User: The target is the small ribosomal subunit protein bS6 from Bacteroidota: MDIKPKKFKNEYETTFILNPDLPEDGRKKAVDKIVQLIKDNDGTVHNLEHWGMRRLAYPIAKRNSGYYVFIEFNAYSEFIKRLERDFRYDEDIIRYLTVKLDKHALAFNKKRREQGFGMRKELKQ

The starting design is a 64-residue minibinder: QLYTKAEILKIIDEVGDNVEELKERLKGRPSEKVAMMIAVSIVEFNDPKEKMARFRALVERMPD

Predicted complex (target, then binder):
């Protein structure tokens, strides 16, 4: 089994949390940087959602809140290592989670985007 | 002393829709990924049933 990892793109979602102290223009620049990184590595962004300033489930480094961003995209699997390295070393990103999507997860995410089920309406955009 | 996938799924079954109990049961030593899975589930949905369903779906993708 030999073909898929080399030239196939996979579907992913990533959620990352930005430093709550960033001003709005800093948050925009941070998000734009990630979107551009995906595009520059032959990925395609399918959906970008700003979930906004929310409390953390557990405090991180004296912080109780952060700015949540959610991206659905496709990319080569080797790009994911670069993405998570960039997340880890970005001082503005305090936590992140990237998940490869199978067909069931894709179906769930499609329903969520189209029907808005399960999300607060203010999170959609 | 990280929880395994199986242990987390068992806790989900035991707490039902009680998100605060889930957070308390996992408070000691969630991995970075598990902590983020909890955060995403809580923020993404308002309804406790949907929060727990999302969290379970994320946990099921963990390696055994």
């Amino acid at each position: 089994m030999d073909i898929k990892p080399k030239k196939f793109k996979n579907e992913y979602e990533t959620t990352f949390i930005l430093n709550p102290d960033l001003p709005e223009d800093g948050r925009k620049k941070a998000v734009d940087k990630i979107v551009q990184l995906i595009k520059d590595n032959d990925g395609t962004v399918h959906n970008l959602e700003h979930w906004g300033m929310r409390r953390l489930a557990y405090p991180i480094a004296k912080r109780n809140s952060g700015y949540y961003v959610f991206i659905e995209f496709n990319a080569y699997s080797e790009f994911i290592k670069r993405l998570e390295r960039d997340f880890r070393y970005d001082e503005d990103i305090i936590r992140y989670l990237t998940v490869k999507l199978d067909k069931h997860a894709l179906a769930f995410n499609k329903k969520r985007r189209e029907q808005g089920f399960g999300m607060r309406k203010e999170l959609k955009q | 002393q990280l929880y395994t996938k199986a242990e987390i799924l068992k806790i989900i079954d035991e707490v039902g829709d009680n998100v605060e109990e889930l957070k308390e049961r996992l408070k000691g030593r969630p991995s970075e990924k598990v902590a983020m899975m909890i955060a995403v589930s809580i923020v993404e949905f308002n309804d406790p049933k949907e929060k727990m369903a999302r969290f379970r779906a994320l946990v099921e993708r963990m390696p055994d």

Where do they meet?

Advisor: The binder's third helix lies across target strands bearing T15, I17, W51, Y68, R95 and L97. On one side is the target's loop with A57 and Y58; on the other, its helix with F108 and R112. All structures and binding changes here are computed predictions, not measurements. Each round mutates the incumbent, the best design so far.

User: Is K27A/I38R/E50Q a stronger binder than the starting design, or a weaker one?

Advisor: A much weaker one, by prediction, with no reliable pose. In the starting design, binder K27 and I38 rest against target Y58, I38 also meets target A57, and binder E50 has no lasting contact. Shortening the lysine and putting a charge in place of isoleucine may spoil that packing.

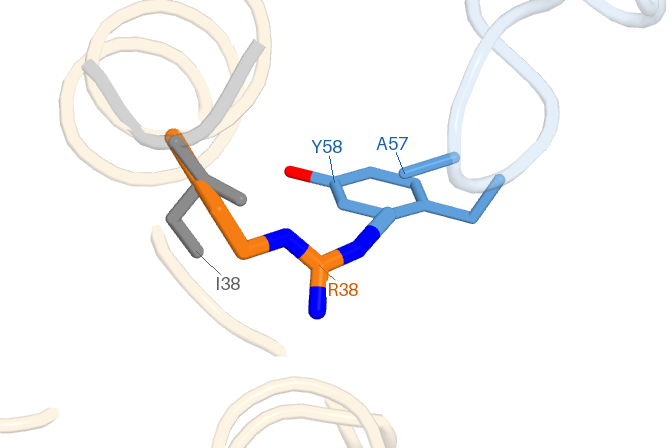
I38R beside target A57 and Y58, with the old side chain gray, the new one orange and target residues blue. Only one of the repeated predictions is pictured each time, with dashes for its possible hydrogen bonds; the text goes by what most predictions agree on, which may be fewer bonds.

User: Label K27E/F45T/E50D as gain, loss or neutral for binding.

Advisor: A predicted loss, and the placement becomes uncertain. Binder F45 normally lies against target F108, and a small, polar threonine probably cannot replace that ring. K27E also reverses a charge beside target Y58, so the blame is unresolved.

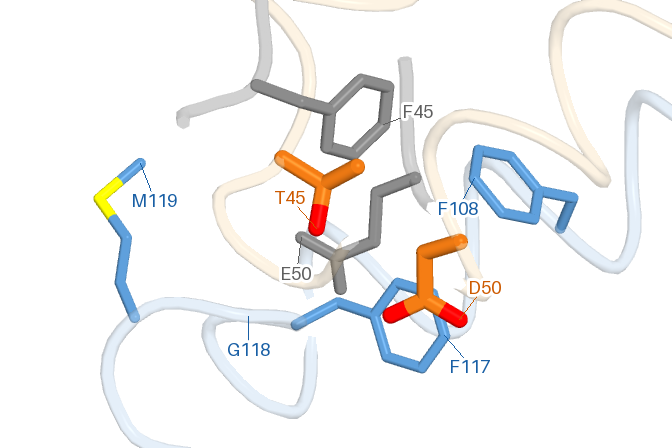
F45T and E50D with target F108, F117, G118 and M119.

User: Does E32A/I38K/R61E leave the target bound more firmly?

Advisor: No, far less firmly in the prediction, with no trustworthy pose. Alanine cannot keep binder E32's salt bridge to target R95. Lysine brings charge to the packing against target A57 and Y58, and binder R61, which lies on target V99, turns acidic. Any of these could contribute.

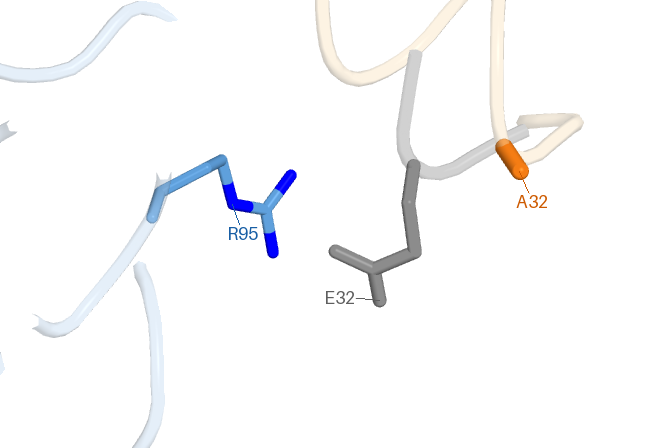
E32A near target R95, laid onto the incumbent's pose.

User: Should K23A/A35L/F45L be considered a downgrade?

Advisor: Yes, a predicted downgrade, without a dependable pose. Binder K23 hydrogen-bonds to target Y58 through backbone, and binder A35 sits against the same tyrosine. Leucine might fit poorly there, or be an inadequate substitute for binder F45's ring against target F108.

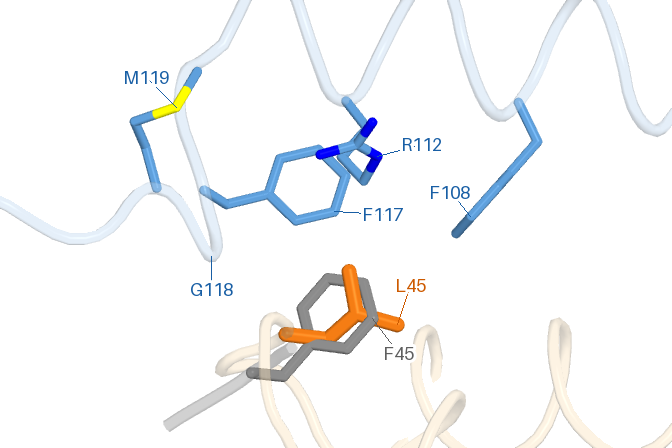
F45L with target F108, R112, F117, G118 and M119.

User: What's the binding verdict on L22R/I38V/V40A?

Advisor: Strongly unfavorable as computed, and the pose is unresolved. Binder L22 only grazes target Y58. The other mutations trim side chains that pack: binder I38 against target A57 and Y58, and binder V40 against target T15 and W51. Lost nonpolar surface is a plausible cause.

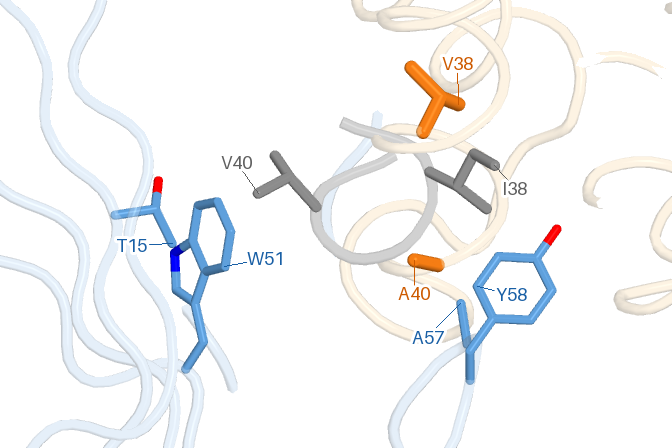
V40A and I38V with target T15, W51, A57 and Y58, laid onto the incumbent's pose.

User: How would K23E/A39D/R61Q change the interaction?

Advisor: It is predicted to weaken it. Binder D39 keeps alanine's contact with target Y68, reaches target L56 and A57, hydrogen-bonds to the A57 backbone and forms a salt bridge with target R95. But binder E23 loses the hydrogen bond to target Y58, binder K27 leaves that ring, and binder Q61 only brushes target V99 and K100. These losses apparently outweigh the new bonds.

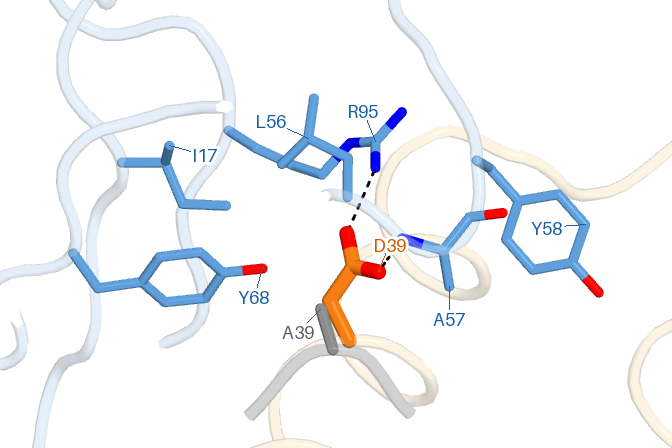
A39D with target I17, L56, A57, Y58, Y68 and R95.

User: Is M36I/V40N/R61Q stronger or weaker than the incumbent?

Advisor: Far weaker in the model, with no credible placement. Binder M36 normally spreads over target T15, I17, R95, Y96 and L97, which a shorter, branched isoleucine may not manage. Asparagine puts a polar amide where binder V40 meets target T15 and W51.

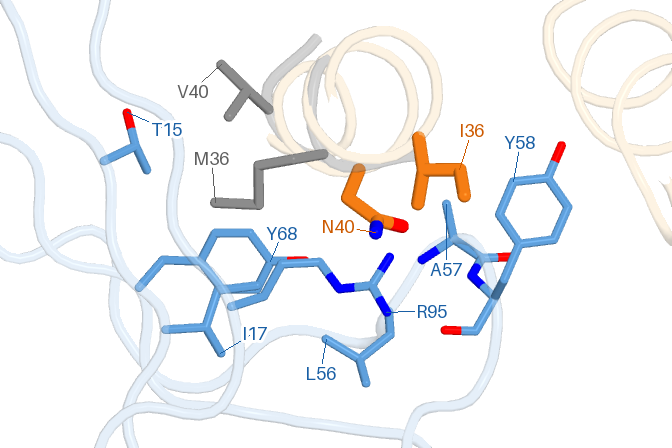
M36I and V40N with target T15, I17, Y68 and R95, laid onto the incumbent's pose.

User: Gain, loss or neutral for K23E/E44K/L58V?

Advisor: A computed loss, and the pose is in doubt. Binder E44 lies on target W51 and pairs with target R112, which would probably repel a lysine. Binder L58 also shrinks beside target V99, and K23E again alters a partner of target Y58.

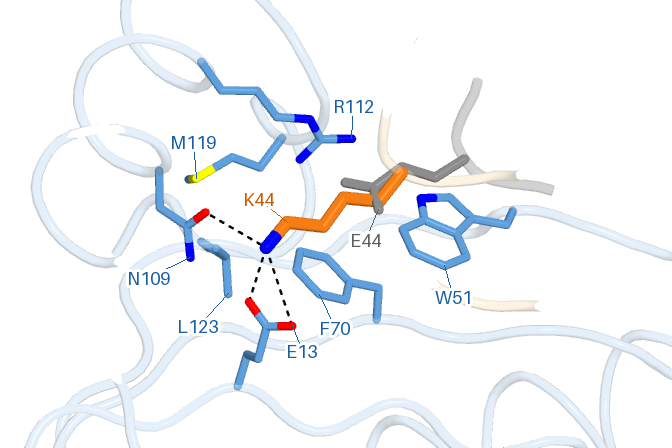
E44K with target E13, W51, N109 and R112.

User: Is the target held more firmly with L26I/E32Y/R54H?

Advisor: No, less firmly by prediction, and no pose is convincing. Binder L26 hardly reaches target Y58, so the likelier cost is two salt bridges: binder E32 to target R95, and binder R54 to target E13. Tyrosine and histidine are mostly uncharged.

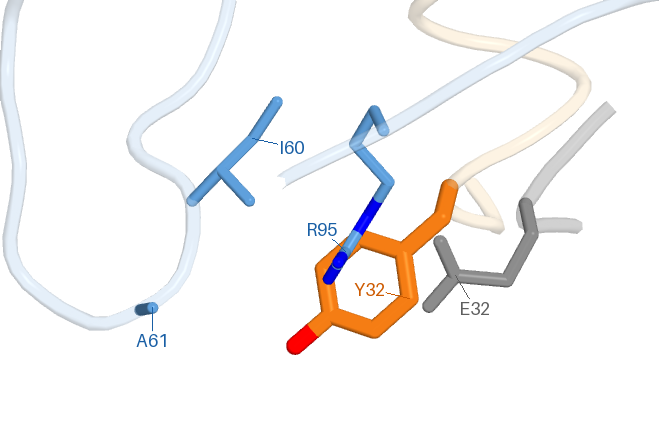
E32Y with target I60, A61 and R95.

User: Is A35N/M37Y/L58F a downgrade?

Advisor: Yes, a large predicted downgrade, with an unreliable pose. Binder M37 and L58 fit against target L97 and V99 respectively, where rigid rings may be too bulky. A35N also adds a polar group beside target Y58.

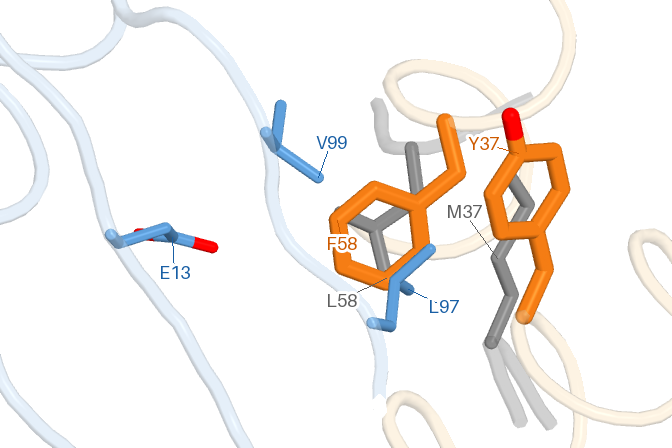
L58F and M37Y with target E13, L97 and V99.

User: What's the verdict on K23M/E32Q/V40G?

Advisor: Unfavorable: much weaker predicted binding, and no settled pose. Glutamine lacks binder E32's charge for target R95, and K23M changes a neighbor of target Y58. Glycine removes binder V40's packing on target T15 and W51 and may loosen the helix. Each V40 replacement so far accompanies a large loss, though always with other mutations.

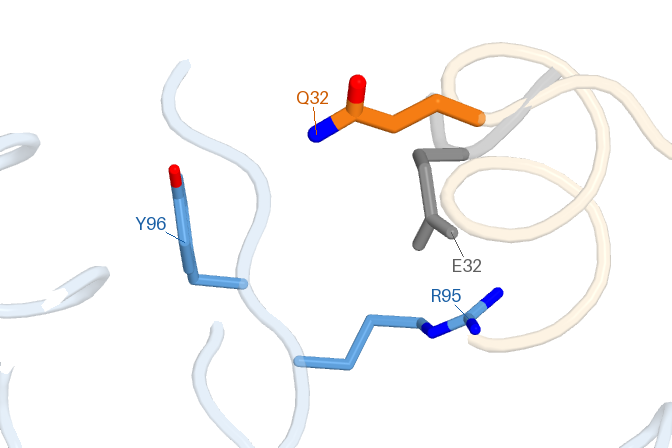
E32Q with target R95 and Y96, laid onto the incumbent's pose.

User: What would K27Q/A39V/E50A do to the interaction?

Advisor: Weaken it, the prediction says, leaving the pose uncertain. Binder A39 sits against target Y68, and valine adds branching that helices tolerate poorly without offering a polar bond. K27Q may also disturb packing on target Y58. The starting design remains the incumbent.

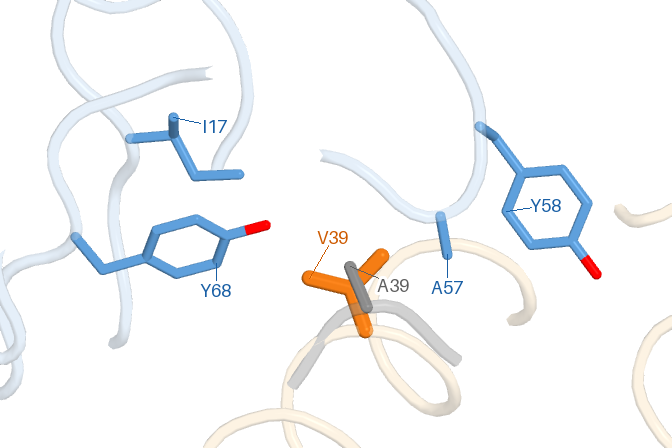
A39V with target I17, A57, Y58 and Y68.

User: Which describes A39D/E44Q/R61Q, stronger or weaker?

Advisor: Much stronger, as predicted, and it becomes the incumbent. Binder D39 keeps target Y68 and adds a salt bridge to target R95 and a hydrogen bond to the target's A57 backbone. Binder Q44 stays on target W51, trading the salt bridge with target R112 for a hydrogen bond and packing. Binder Q61 only skims target V99 and D102.

Elsewhere, binder F45 gains target K111 and R112, and binder E50 reaches K111, while binder K27 leaves target Y58 and binder I38 leaves target A57. A39D/R61Q loses when combined with K23E, so keeping K23, adding Q44, or both, seems to matter.

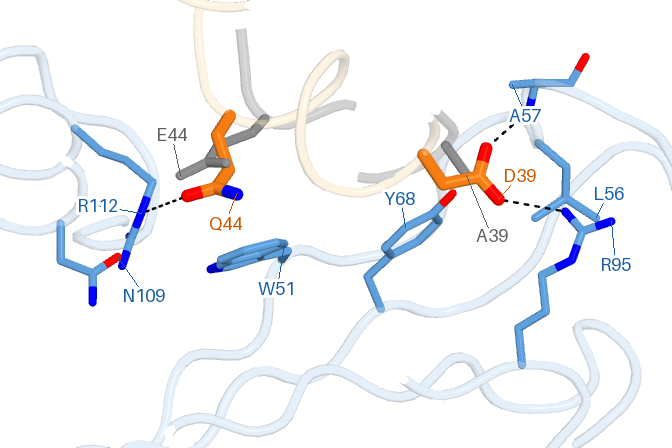
E44Q and A39D with target W51, A57, Y68, R95 and R112.

User: How would you label I38V/I42V/D64Q?

Advisor: A large predicted loss. Binder V38 keeps target Y58 and adds A57, and binder A35 settles against Y58. Binder V42 loses isoleucine's faint touch on target A57, binder F45 loses target K111, and binder position 64 has no stable contact either way. Such small shifts do not explain the size of the drop.

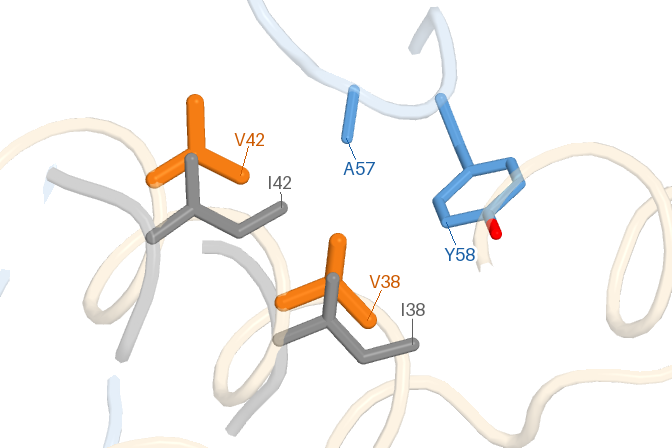
I38V and I42V with target A57 and Y58.

User: Does A35K/I38V/S41A hold the target more firmly?

Advisor: No, about as firmly in the prediction, so the incumbent stays. Binder K35 packs against target Y58 and R95, which alanine only grazes, but brings its positive charge near R95. Binder V38 adds target A57, binder P30 leaves Y58, and binder position 41 stays out of steady contact. The effects may cancel.

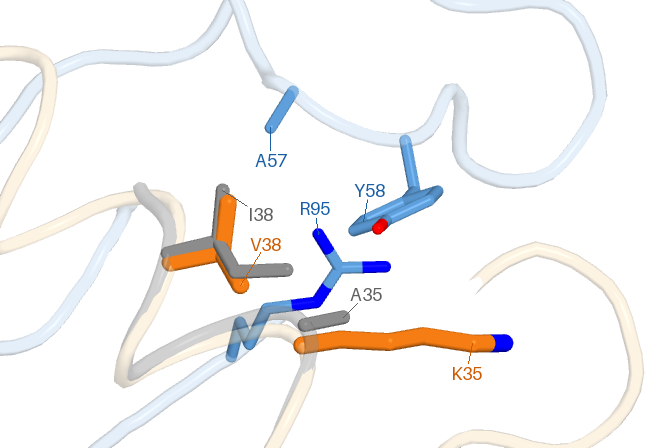
A35K and I38V with target A57, Y58 and R95.

User: Should Q1G/A35K/I38V count as a downgrade?

Advisor: No, essentially a lateral move as modelled, and it is not kept. Binder K35 and V38 repeat their contacts, and binder position 1 has none. Binder P30 again leaves target Y58, and binder E50 leaves target K111. Two neutral rounds suggest valine is tolerable at binder position 38, at least alongside K35.

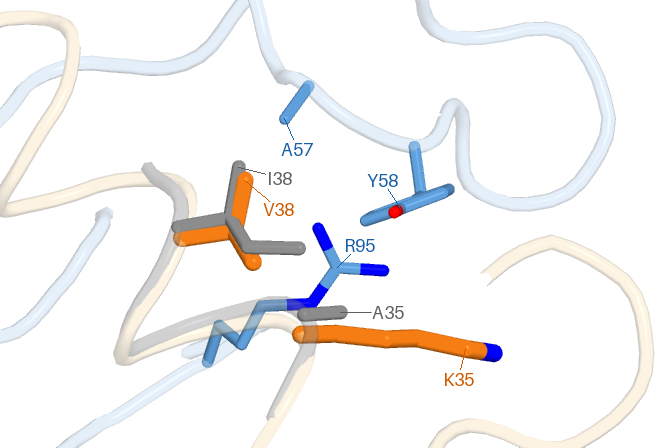
A35K and I38V beside target A57, Y58 and R95.

User: And the verdict on Y3F/P30V/A35K?

Advisor: Favorable: stronger predicted binding, making this the incumbent. Binder K35 again packs on target Y58 and R95 despite the like charge. Binder V30 gives up proline's contact with Y58, and binder position 3 stays off the interface. Meanwhile, binder K23 and K27 pack on Y58, and binder I38 regains target A57. Replacing proline may let the binder settle around that tyrosine, but no mutation is tested alone.

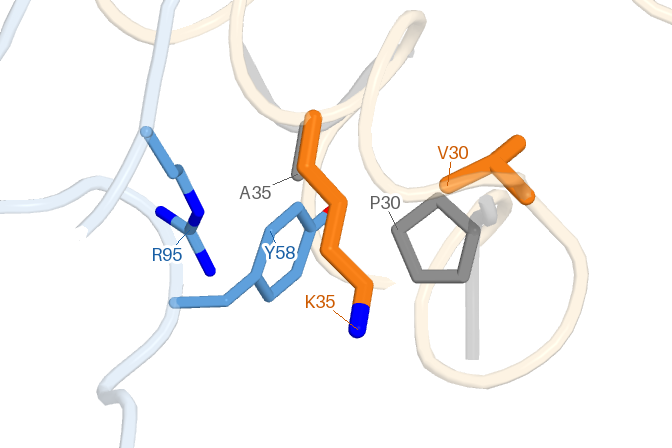
A35K and P30V with target Y58 and R95.

User: How would K27R/K33I/L58A affect the interaction?

Advisor: It is expected to weaken it greatly. Binder R27 only grazes target Y58, and binder I33 loses target L97. Binder A58 gives up leucine's packing on target L97 and V99, retaining a faint touch on V99. Binder Q44 also leaves target R112, and binder F45 leaves target K111. New packing by binder D39 on target A57 and binder V40 on L97 apparently cannot compensate.

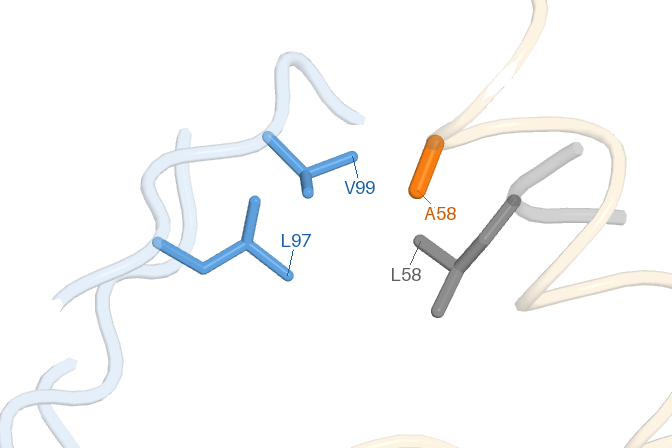
L58A with target L97 and V99.

User: Is L22D/L26M/A57S stronger or weaker?

Advisor: Far weaker, by prediction. Binder positions 22 and 26 only brush target Y58 before and after, yet binder K23 and K27 stop packing on it, and binder I38 loses target A57. The leucines may support that edge from within the binder. Binder S57 also loses alanine's contact with target F108. These losses seem to outweigh binder D39's added packing on target A57 and hydrogen bond to target Y68.

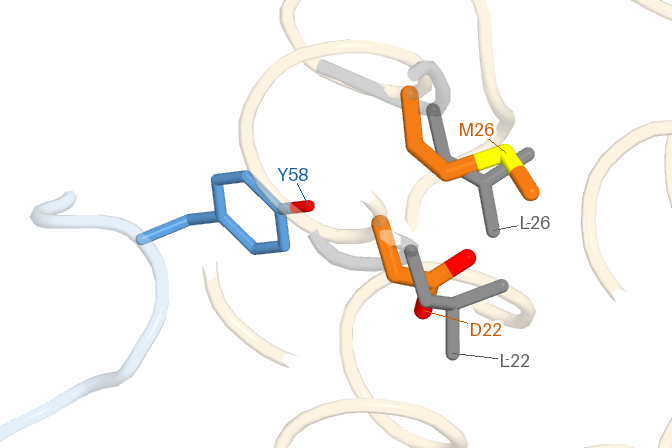
L22D and L26M with target Y58.

User: Which design is best overall?

Advisor: The one carrying Y3F/P30V/A35K/A39D/E44Q/R61Q, which has a confidently modelled interface and is predicted to bind far better than the start: QLFTKAEILKIIDEVGDNVEELKERLKGRVSEKVKMMIDVSIVQFNDPKEKMARFRALVEQMPD

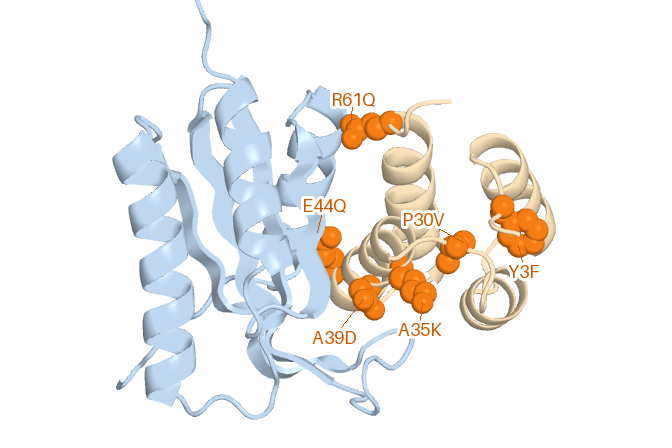
The final complex, target pale blue and binder pale orange, with side chains that differ from the start as orange spheres.

User: What does this target want from a binder?

Advisor: The predictions favor a nonpolar center with polar anchors around it, though these lessons all come from combined mutations. Binder M36 and V40 cover the strand surface around target T15, and binder V43 meets target W51 and Y68. Binder M37, L58 and the long stem of K33 cover target L97, with L58 also on V99.

Target R95 is best served by acids at binder positions 32 and 39, with D39 also bonding to the target's A57 backbone. Binder R54 pairs with target E13, and a neutral Q44 suits target R112. Target Y58 is enclosed by binder K23, K27, K35 and I38, while target F108 takes binder F45's ring and the small A53 and A57.

The predictions disfavor shrinking binder V40 or making it polar, charging position 38, neutralizing E32, making position 44 positive, and resizing L58. Replacing binder K23, K27 or F45 also accompanies losses, and even lightly contacting residues such as L22 and L26 deserve caution.